The starting design is a 63-residue minibinder that rests two helices and their adjoining loops against a largely helical surface of shikimate kinase from a Planctomycetales bacterium. Every structure and binding outcome here comes from a computed prediction of the interface, not from measurement.

Target sequence: MHLYLMGYRGSGKSSVGRMLAHQLDRPLVDTDEAIEKAAKQSISQIFATEGEAGFRDREQVAIATVAAIREPCVIALGGGAILRPANRQAIRQSGHVVWLQGSPEYLFARIQGDATTAARRPNLSPGGGYSEVVEILAVREPLYRQLAEKTIATDPKTPDEIAAEIAAWVNSKL

Starting binder sequence: MPERIKELIREFKESSDEELRLIIEALKEQKEARAKGKPGYFSEEELQELIDAFREIIARRKR

Folding the sequences together gives this model.
Amino acid sequence: MHLYLMGYRGSGKSSVGRMLAHQLDRPLVDTDEAIEKAAKQSISQIFATEGEAGFRDREQVAIATVAAIREPCVIALGGGAILRPANRQAIRQSGHVVWLQGSPEYLFARIQGDATTAARRPNLSPGGGYSEVVEILAVREPLYRQLAEKTIATDPKTPDEIAAEIAAWVNSKL
Amino acid sequence: MPERIKELIREFKESSDEELRLIIEALKEQKEARAKGKPGYFSEEELQELIDAFREIIARRKR
Repeated sequence: MHLYLMGYRGSGKSSVGRMLAHQLDRPLVDTDEAIEKAAKQSISQIFATEGEAGFRDREQVAIATVAAIREPCVIALGGGAILRPANRQAIRQSGHVVWLQGSPEYLFARIQGDATTAARRPNLSPGGGYSEVVEILAVREPLYRQLAEKTIATDPKTPDEIAAEIAAWVNSKL
Repeated sequence: MPERIKELIREFKESSDEELRLIIEALKEQKEARAKGKPGYFSEEELQELIDAFREIIARRKR
């Protein structure tokens, strides 16, 4: 069974995922990186040439591929990876799901400070980026709640603290 | 209709009635804020389109 990390942009999935993969001695797979590697393009380039629909199609393929991996992995999901029902089903059937929950304020601050996230997602609106986080997050949260087996409040914890909580939770399920 | 709105409708159309009702409540709160002049990411019209689309999905499941 895989261990999936989900959450909105800025929730720390990659950082927490790296630490958790090390602690559990499992491979780390980042679905955004897998998409970029398979396409030989950045996510920004995919959006520019194929639009969001093209990106979501590639994301669905990437999730189906990682879900089929037999070796248990830690999987860092892209922020929109759980939007399609097919993706939620593949994830649910292949692993345990942890939601890295953050307040809109906390998430927005991390998005602005994260050069990697900014490079991948060029469409954050000037002056309106906070309201985008608030309003998109509110629409997505019911899906996060329904899919999550465990919710970790990330404010103001470090990636190390979050990884330790997840590792303790995973060990308690054994 | 903007593509981001169409995508949200497509992505949530298979959500449970319970999930859709929670989403509708969140959208109604945002729409009330827009009606009072608070700026936001979605316009009042876009919020109503989302609410109507999700209500119709629930309604069709009862037919």

From the binder's first helix, F12 lies among target L83, V139, R140 and L143, E11 also touches L83, and E7 sits near the like charge of target E52. Binder E14, in the following loop, rests on target P85. Along the second helix, E19, L22 and L27 meet target L143, P142 and V139, respectively. Target E135 is a hub of polar contacts: it forms a hydrogen bond with binder Q30, a salt bridge with R34, and hydrogen bonds with the backbone of loop residues Y41 and F42. Each variant is made from, and compared with, the best design so far, called the current lead.

The first variant, E7D/E14N/A26S/R34T, comes out far behind the starting design in the prediction. It has no reliable bound structure, so only the old contacts offer clues. Aspartate keeps the negative charge at position 7, and threonine cannot reproduce the salt bridge from R34 to target E135. The substitutions beside target P85 and A138 could also contribute.

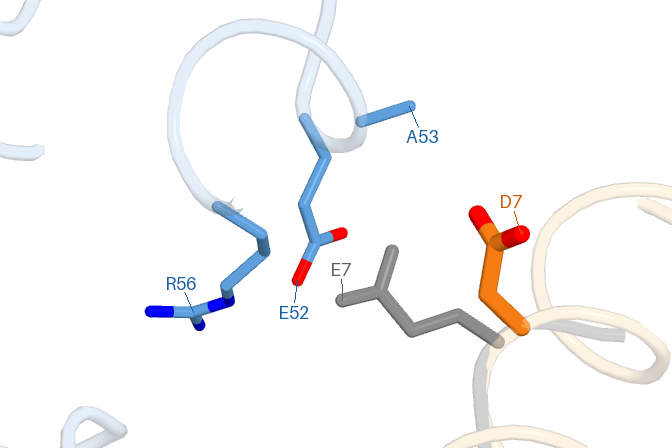
E7D laid onto the earlier design's pose, with the old side chain in gray, the new one in orange, and target E52, A53 and R56 in blue. Only one of the repeated predictions is pictured each time, with dashes for its possible hydrogen bonds; some don't hold up in repeat predictions, and the text doesn't count them.

With E19F, predicted binding is weaker. The original glutamate, in the second helix, lies against target L143, which might seem a good partner for phenylalanine. The variant cannot be placed with confidence, however, suggesting that this site suits a flexible polar side chain better than a rigid ring.

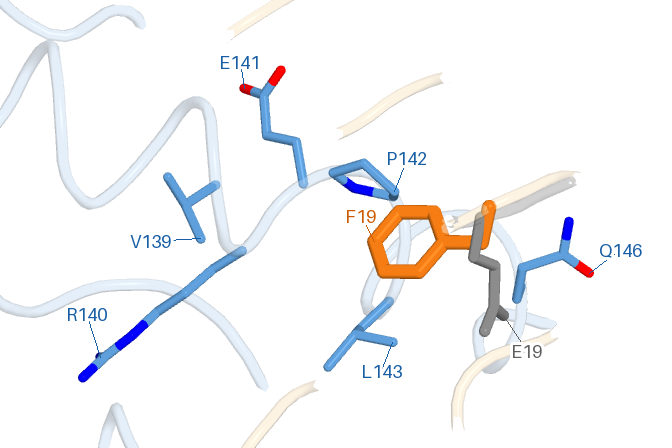
E19F superimposed on the earlier design's pose, beside target V139, R140, E141, P142, L143 and Q146.

F12I/S15D/L22M/F42M makes predicted binding much weaker, and no dependable pose emerges. Three of the replaced residues supplied hydrophobic packing: F12 around target L83 and V139, L22 on P142, and F42 on E135 and I136. Reshaping them together may spoil the fit, although their effects cannot be separated from that of the new charge at position 15.

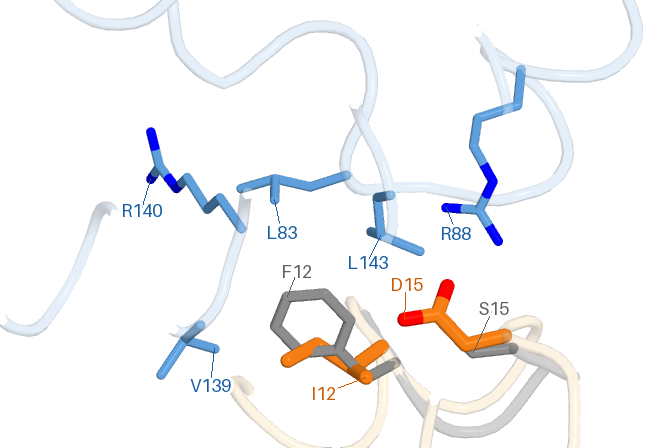
F12I and S15D laid onto the earlier design's pose, with target L83, R88, V139, R140 and L143.

E7Q/S15N/Q30F/A33K comes out ahead in the prediction. In the first helix, neutral Q7 lies against target E52 without the former charge repulsion. In the loop, S15 only grazed target R88 and L143, whereas the longer N15 hydrogen-bonds to R88 and rests on L143. In the second helix, F30 trades a hydrogen bond to the backbone of target E135 for broader packing across V134, E135 and A138. K33 makes no lasting contact, and binder F12 loses touch with target R140. Several of these changes are plausible gains, but none is isolated. All four substitutions are carried forward in the current lead.

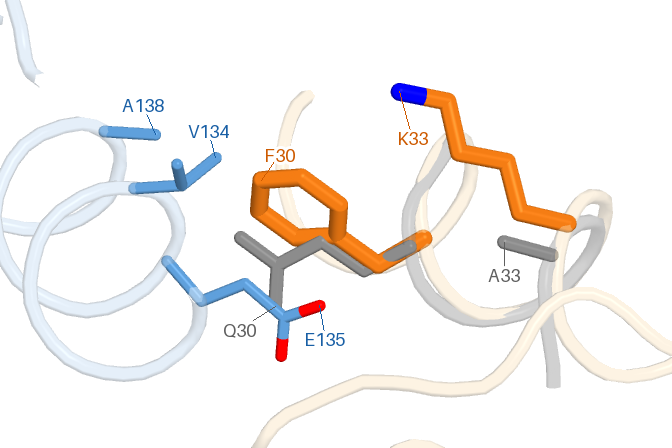
Q30F and A33K, shown with target V134, E135 and A138.

Predicted binding is essentially unchanged by E14S/L27I/F30L/Y41L, so the lead stays. S14 only brushes target P85, I27 remains at the edge of V139, and L30 no longer reaches V134, while L41 keeps the contacts of the tyrosine. Elsewhere, binder N15 shifts from target L143 toward L83 and P85, F12 regains R140, and L22 leaves P142. The gains and losses may roughly cancel.

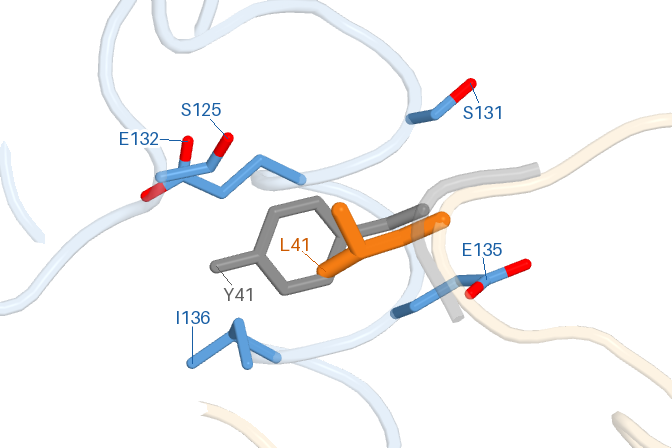
Y41L, shown with target S125, S131, E132, E135 and I136.

Y41L on its own falls far behind in the prediction. In the lead, this loop tyrosine spreads over target S131, E132, E135 and I136; with leucine, the binder has no trustworthy placement. The broad ring may be important here, but the same leucine was tolerated alongside three other substitutions. Its effect evidently depends on context, in a way the contacts do not explain.

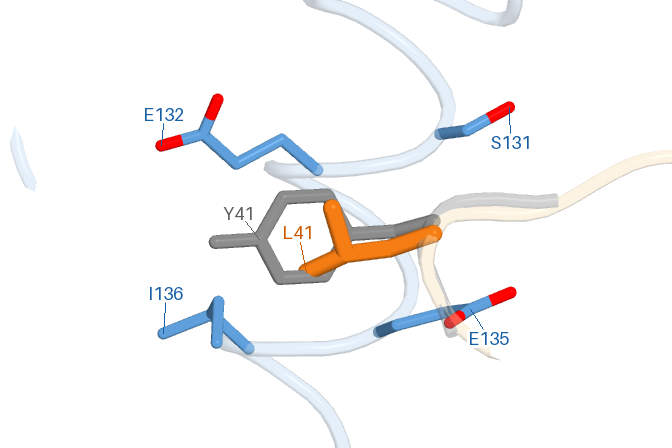
Y41L beside target S131, E132, E135 and I136.

E19D weakens predicted binding. In the current lead, E19 forms a salt bridge with target R88, hydrogen-bonds to Q146, and lies against L143 and Q146. Aspartate keeps both polar interactions but loses the packing on Q146, and binder F30 also slips off target V134. Charge alone seems insufficient: the extra methylene of glutamate probably adds useful reach and surface.

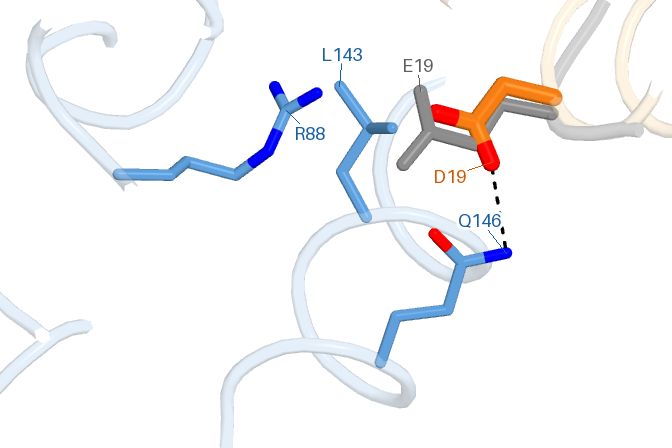
E19D with target R88, L143 and Q146.

Predicted binding is much weaker for L8W. The leucine, in the first helix, sits against target I136, and the tryptophan variant yields no credible complex. Both side chains are hydrophobic, so a likely explanation is that the indole is too large for the space.

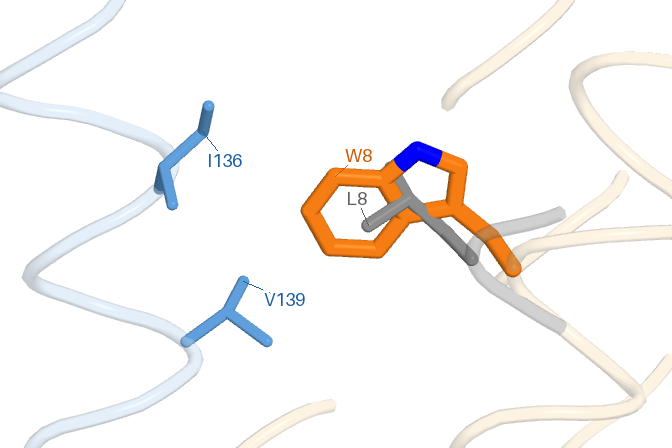
L8W next to target I136 and V139.

E11Q comes out behind in the prediction. Locally the change looks favorable, since repulsion from target E52 gives way to a hydrogen bond and the contact with L83 survives. However, binder N15 loses its hydrogen bond to target R88. That loss may outweigh the local gain, which shows why a substitution must be judged across the whole interface.

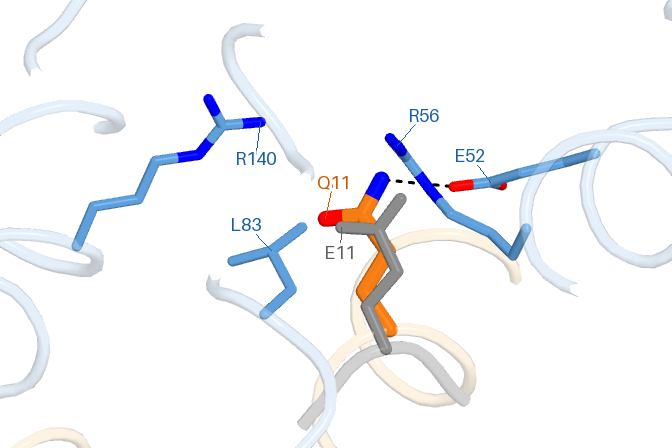
E11Q among target E52, R56, L83 and R140.

For P39G, predicted binding is weaker. Neither residue makes a persistent contact with the target, so the contacts give no explanation. One possibility is that replacing rigid proline with flexible glycine loosens the loop that presents binder Y41 and F42.

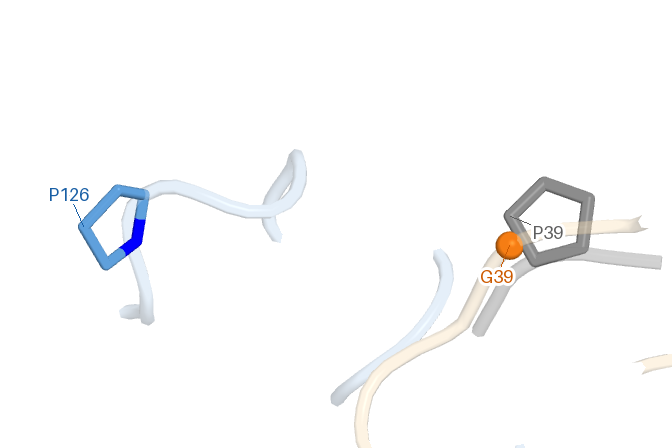
P39G, shown with target P126.

N15F puts the design far behind the lead in the prediction, with its bound position uncertain. The loop asparagine both hydrogen-bonds to target R88 and touches L143. Phenylalanine cannot make that bond and needs considerably more room, and either difference could be responsible.

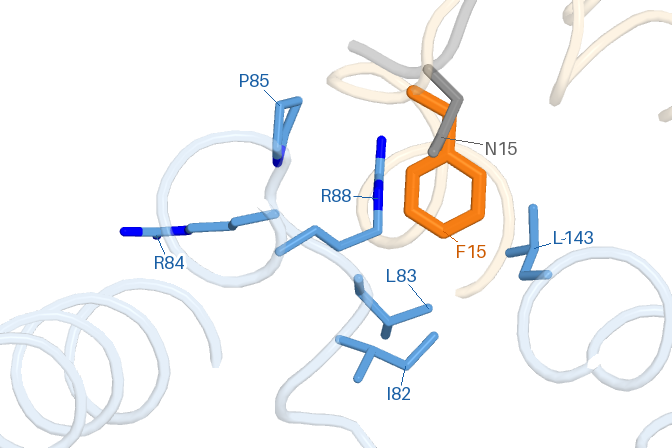
N15F with target I82, L83, R84, P85, R88 and L143.

F42Y gives weaker predicted binding. The backbone hydrogen bond and packing with target E135 remain, but the ring loses target I136, while binder I23 picks up a contact with V139. The added hydroxyl may shift the ring away from a nonpolar surface that suits phenylalanine.

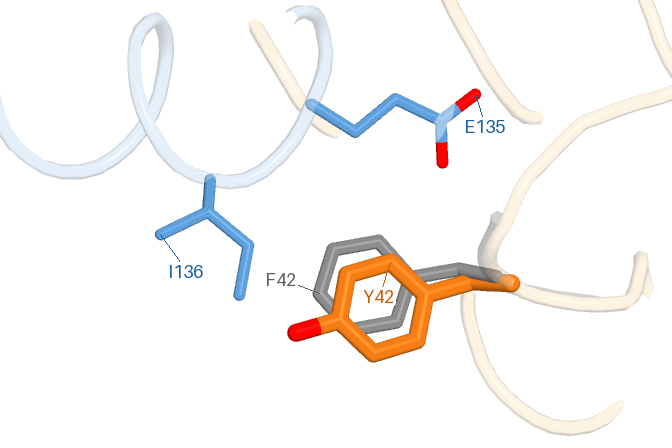
F42Y beside target E135 and I136.

With F12L, predicted binding is much stronger. Phenylalanine at this first-helix position touched target L83, V139 and L143, whereas leucine touches only L83. Nearby, though, binder N15 gains a hydrogen bond to the backbone of target L83 and settles against P85. The smaller side chain may allow the adjoining loop to seat better, so a residue with many contacts is not necessarily the best fit. This variant becomes the current lead.

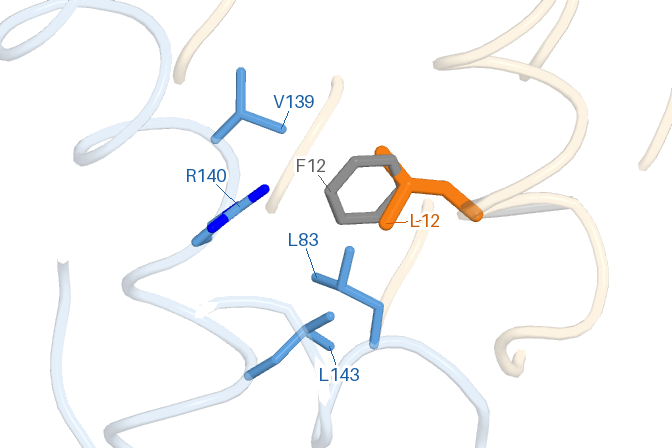
F12L with target L83, V139, R140 and L143.

Q7R/E14Q/E19G/F30T comes out far behind the new lead in the prediction. R7 rests on target E52 without forming a salt bridge, and Q14 stays on P85. G19 gives up the salt bridge to target R88 and the packing on L143 and Q146, while T30 keeps only E135. Binder N15 also loses target P85, although L22 gains Q146. The losses at positions 19 and 30 are the likeliest causes, especially as glycine tends to destabilize helices, but neither substitution is tested alone.

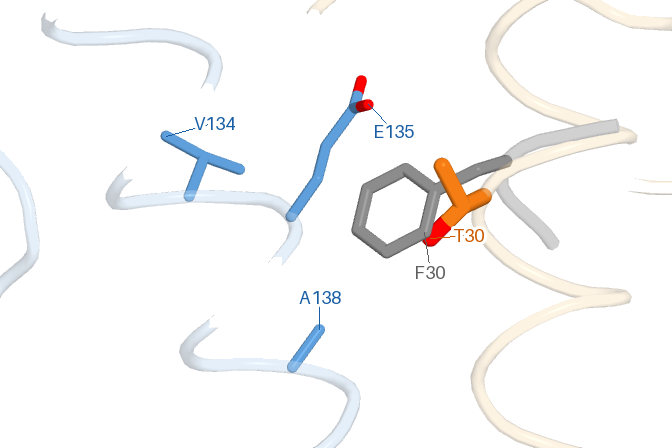
F30T, shown with target V134, E135 and A138.

F30Y leaves predicted binding much weaker. The tyrosine adds a hydrogen bond to target E135 but loses A138. Contacts also shift elsewhere: binder N15 leaves target P85 and L143, and L22 leaves P142, while binder L8, I23 and A26 gain packing. Accommodating the hydroxyl may move the binder into a less favorable position, at a cost the new bond does not repay.

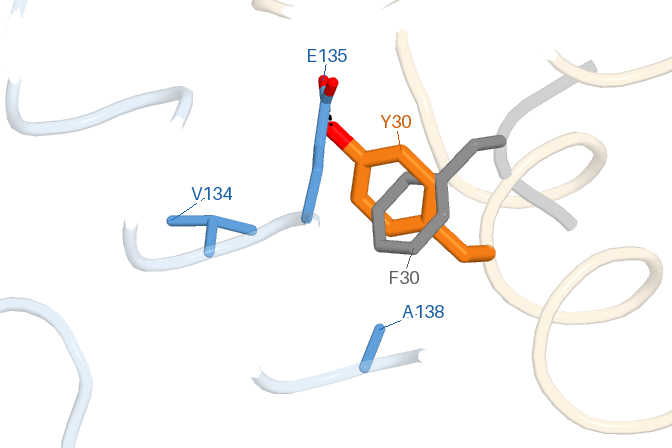
F30Y beside target V134, E135 and A138.

The prediction places Y41N far behind the lead. Asparagine preserves the backbone hydrogen bond to target E135 and the packing on S131, E132 and E135, but no longer reaches I136. Covering that isoleucine probably matters. Since leucine alone also fared poorly here, hydrophobicity does not seem to be the only thing the tyrosine provides.

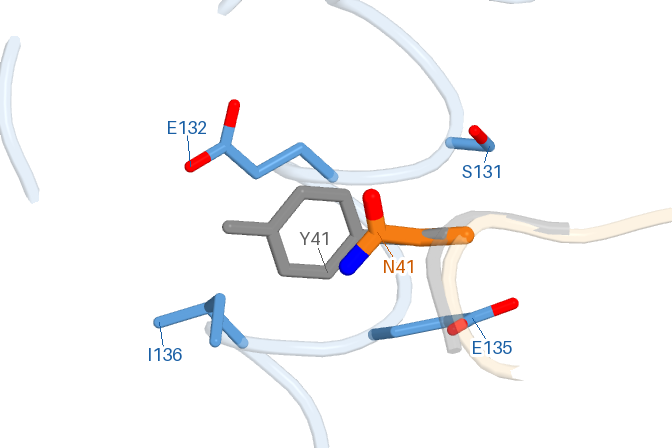
Y41N with target S131, E132, E135 and I136.

Predicted binding is weaker with L27I. In the second helix, isoleucine makes fuller contact with target V139 than leucine did. Binder L8, I23 and A26 gain contacts too, while L22 loses target P142. These changes do not clearly explain the result, although a beta-branched side chain is generally less comfortable in a helix.

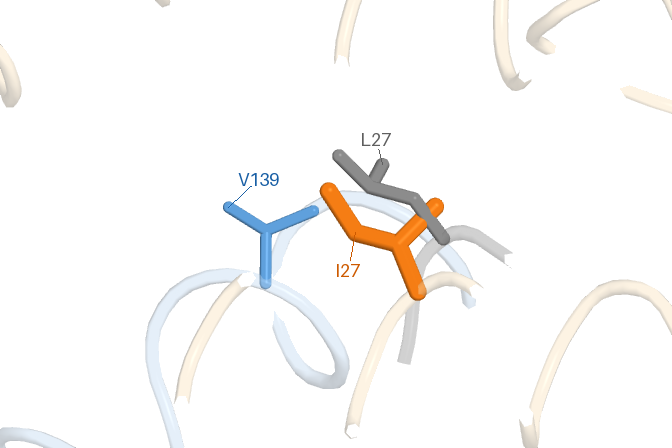
L27I next to target V139.

I5A comes out ahead in the prediction and becomes the lead. Neither side chain at this first-helix position steadily contacts the target, so the effect appears indirect. Binder L8 now lies against target V139 and R10 forms a salt bridge with E52, while F42 loses its packing on E135 but keeps the backbone hydrogen bond. Small, helix-favoring alanine may let the first helix settle differently against the target.

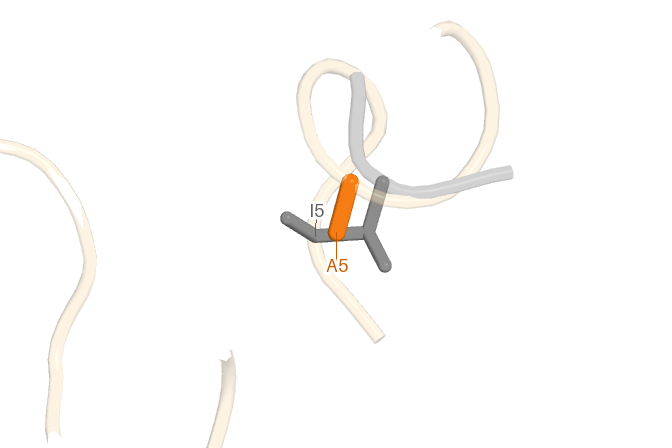
I5A, with no target residue close enough to be drawn.

This last variant is the best design overall. It carries I5A/E7Q/F12L/S15N/Q30F/A33K, its interface is modelled with confidence, and its predicted binding is much stronger than that of the starting design.

Final binder sequence: MPERAKQLIRELKENSDEELRLIIEALKEFKEKRAKGKPGYFSEEELQELIDAFREIIARRKR

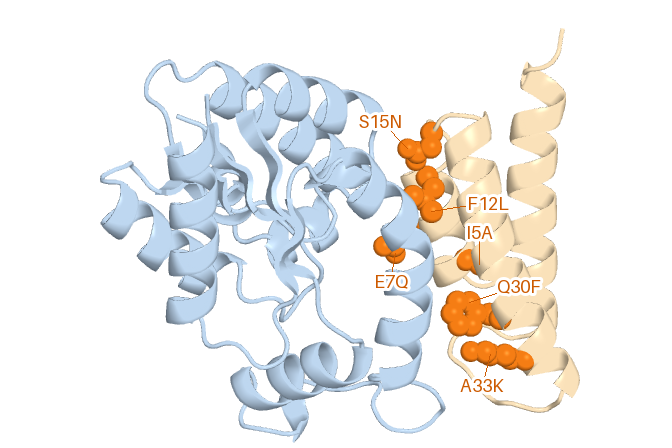
The whole final complex, with the target in pale blue, the binder in pale orange, and side chains that differ from the start as orange spheres.

Taken together, the predictions favor a binder that engages two regions of this target. Around target L83, P85, R88 and L143, they favor side chains of moderate size: leucine over phenylalanine at binder position 12, a hydrogen-bonding asparagine at 15, and a glutamate at 19 long enough to pair with target R88 while lying against Q146. Nearby, binder Q7 and R10 complement target E52, and E11, which pairs with target R56 in the final design, is preferred to glutamine. Around target V134 to V139, the predictions favor phenylalanine at binder positions 30 and 42, tyrosine at 41, and leucine at 8 and 27, with R34 and the loop backbone holding target E135. Away from direct contact, they prefer alanine to isoleucine at binder position 5 and proline to glycine at 39.

The same predictions argue against bulky aromatics at binder positions 8, 15 and 19, a shortened side chain at 19, an added ring hydroxyl at 30 or 42, and replacing Y41 alone with a smaller residue. An extra hydrogen bond or contact does not guarantee stronger predicted binding, particularly when it comes at the expense of interactions elsewhere in the interface.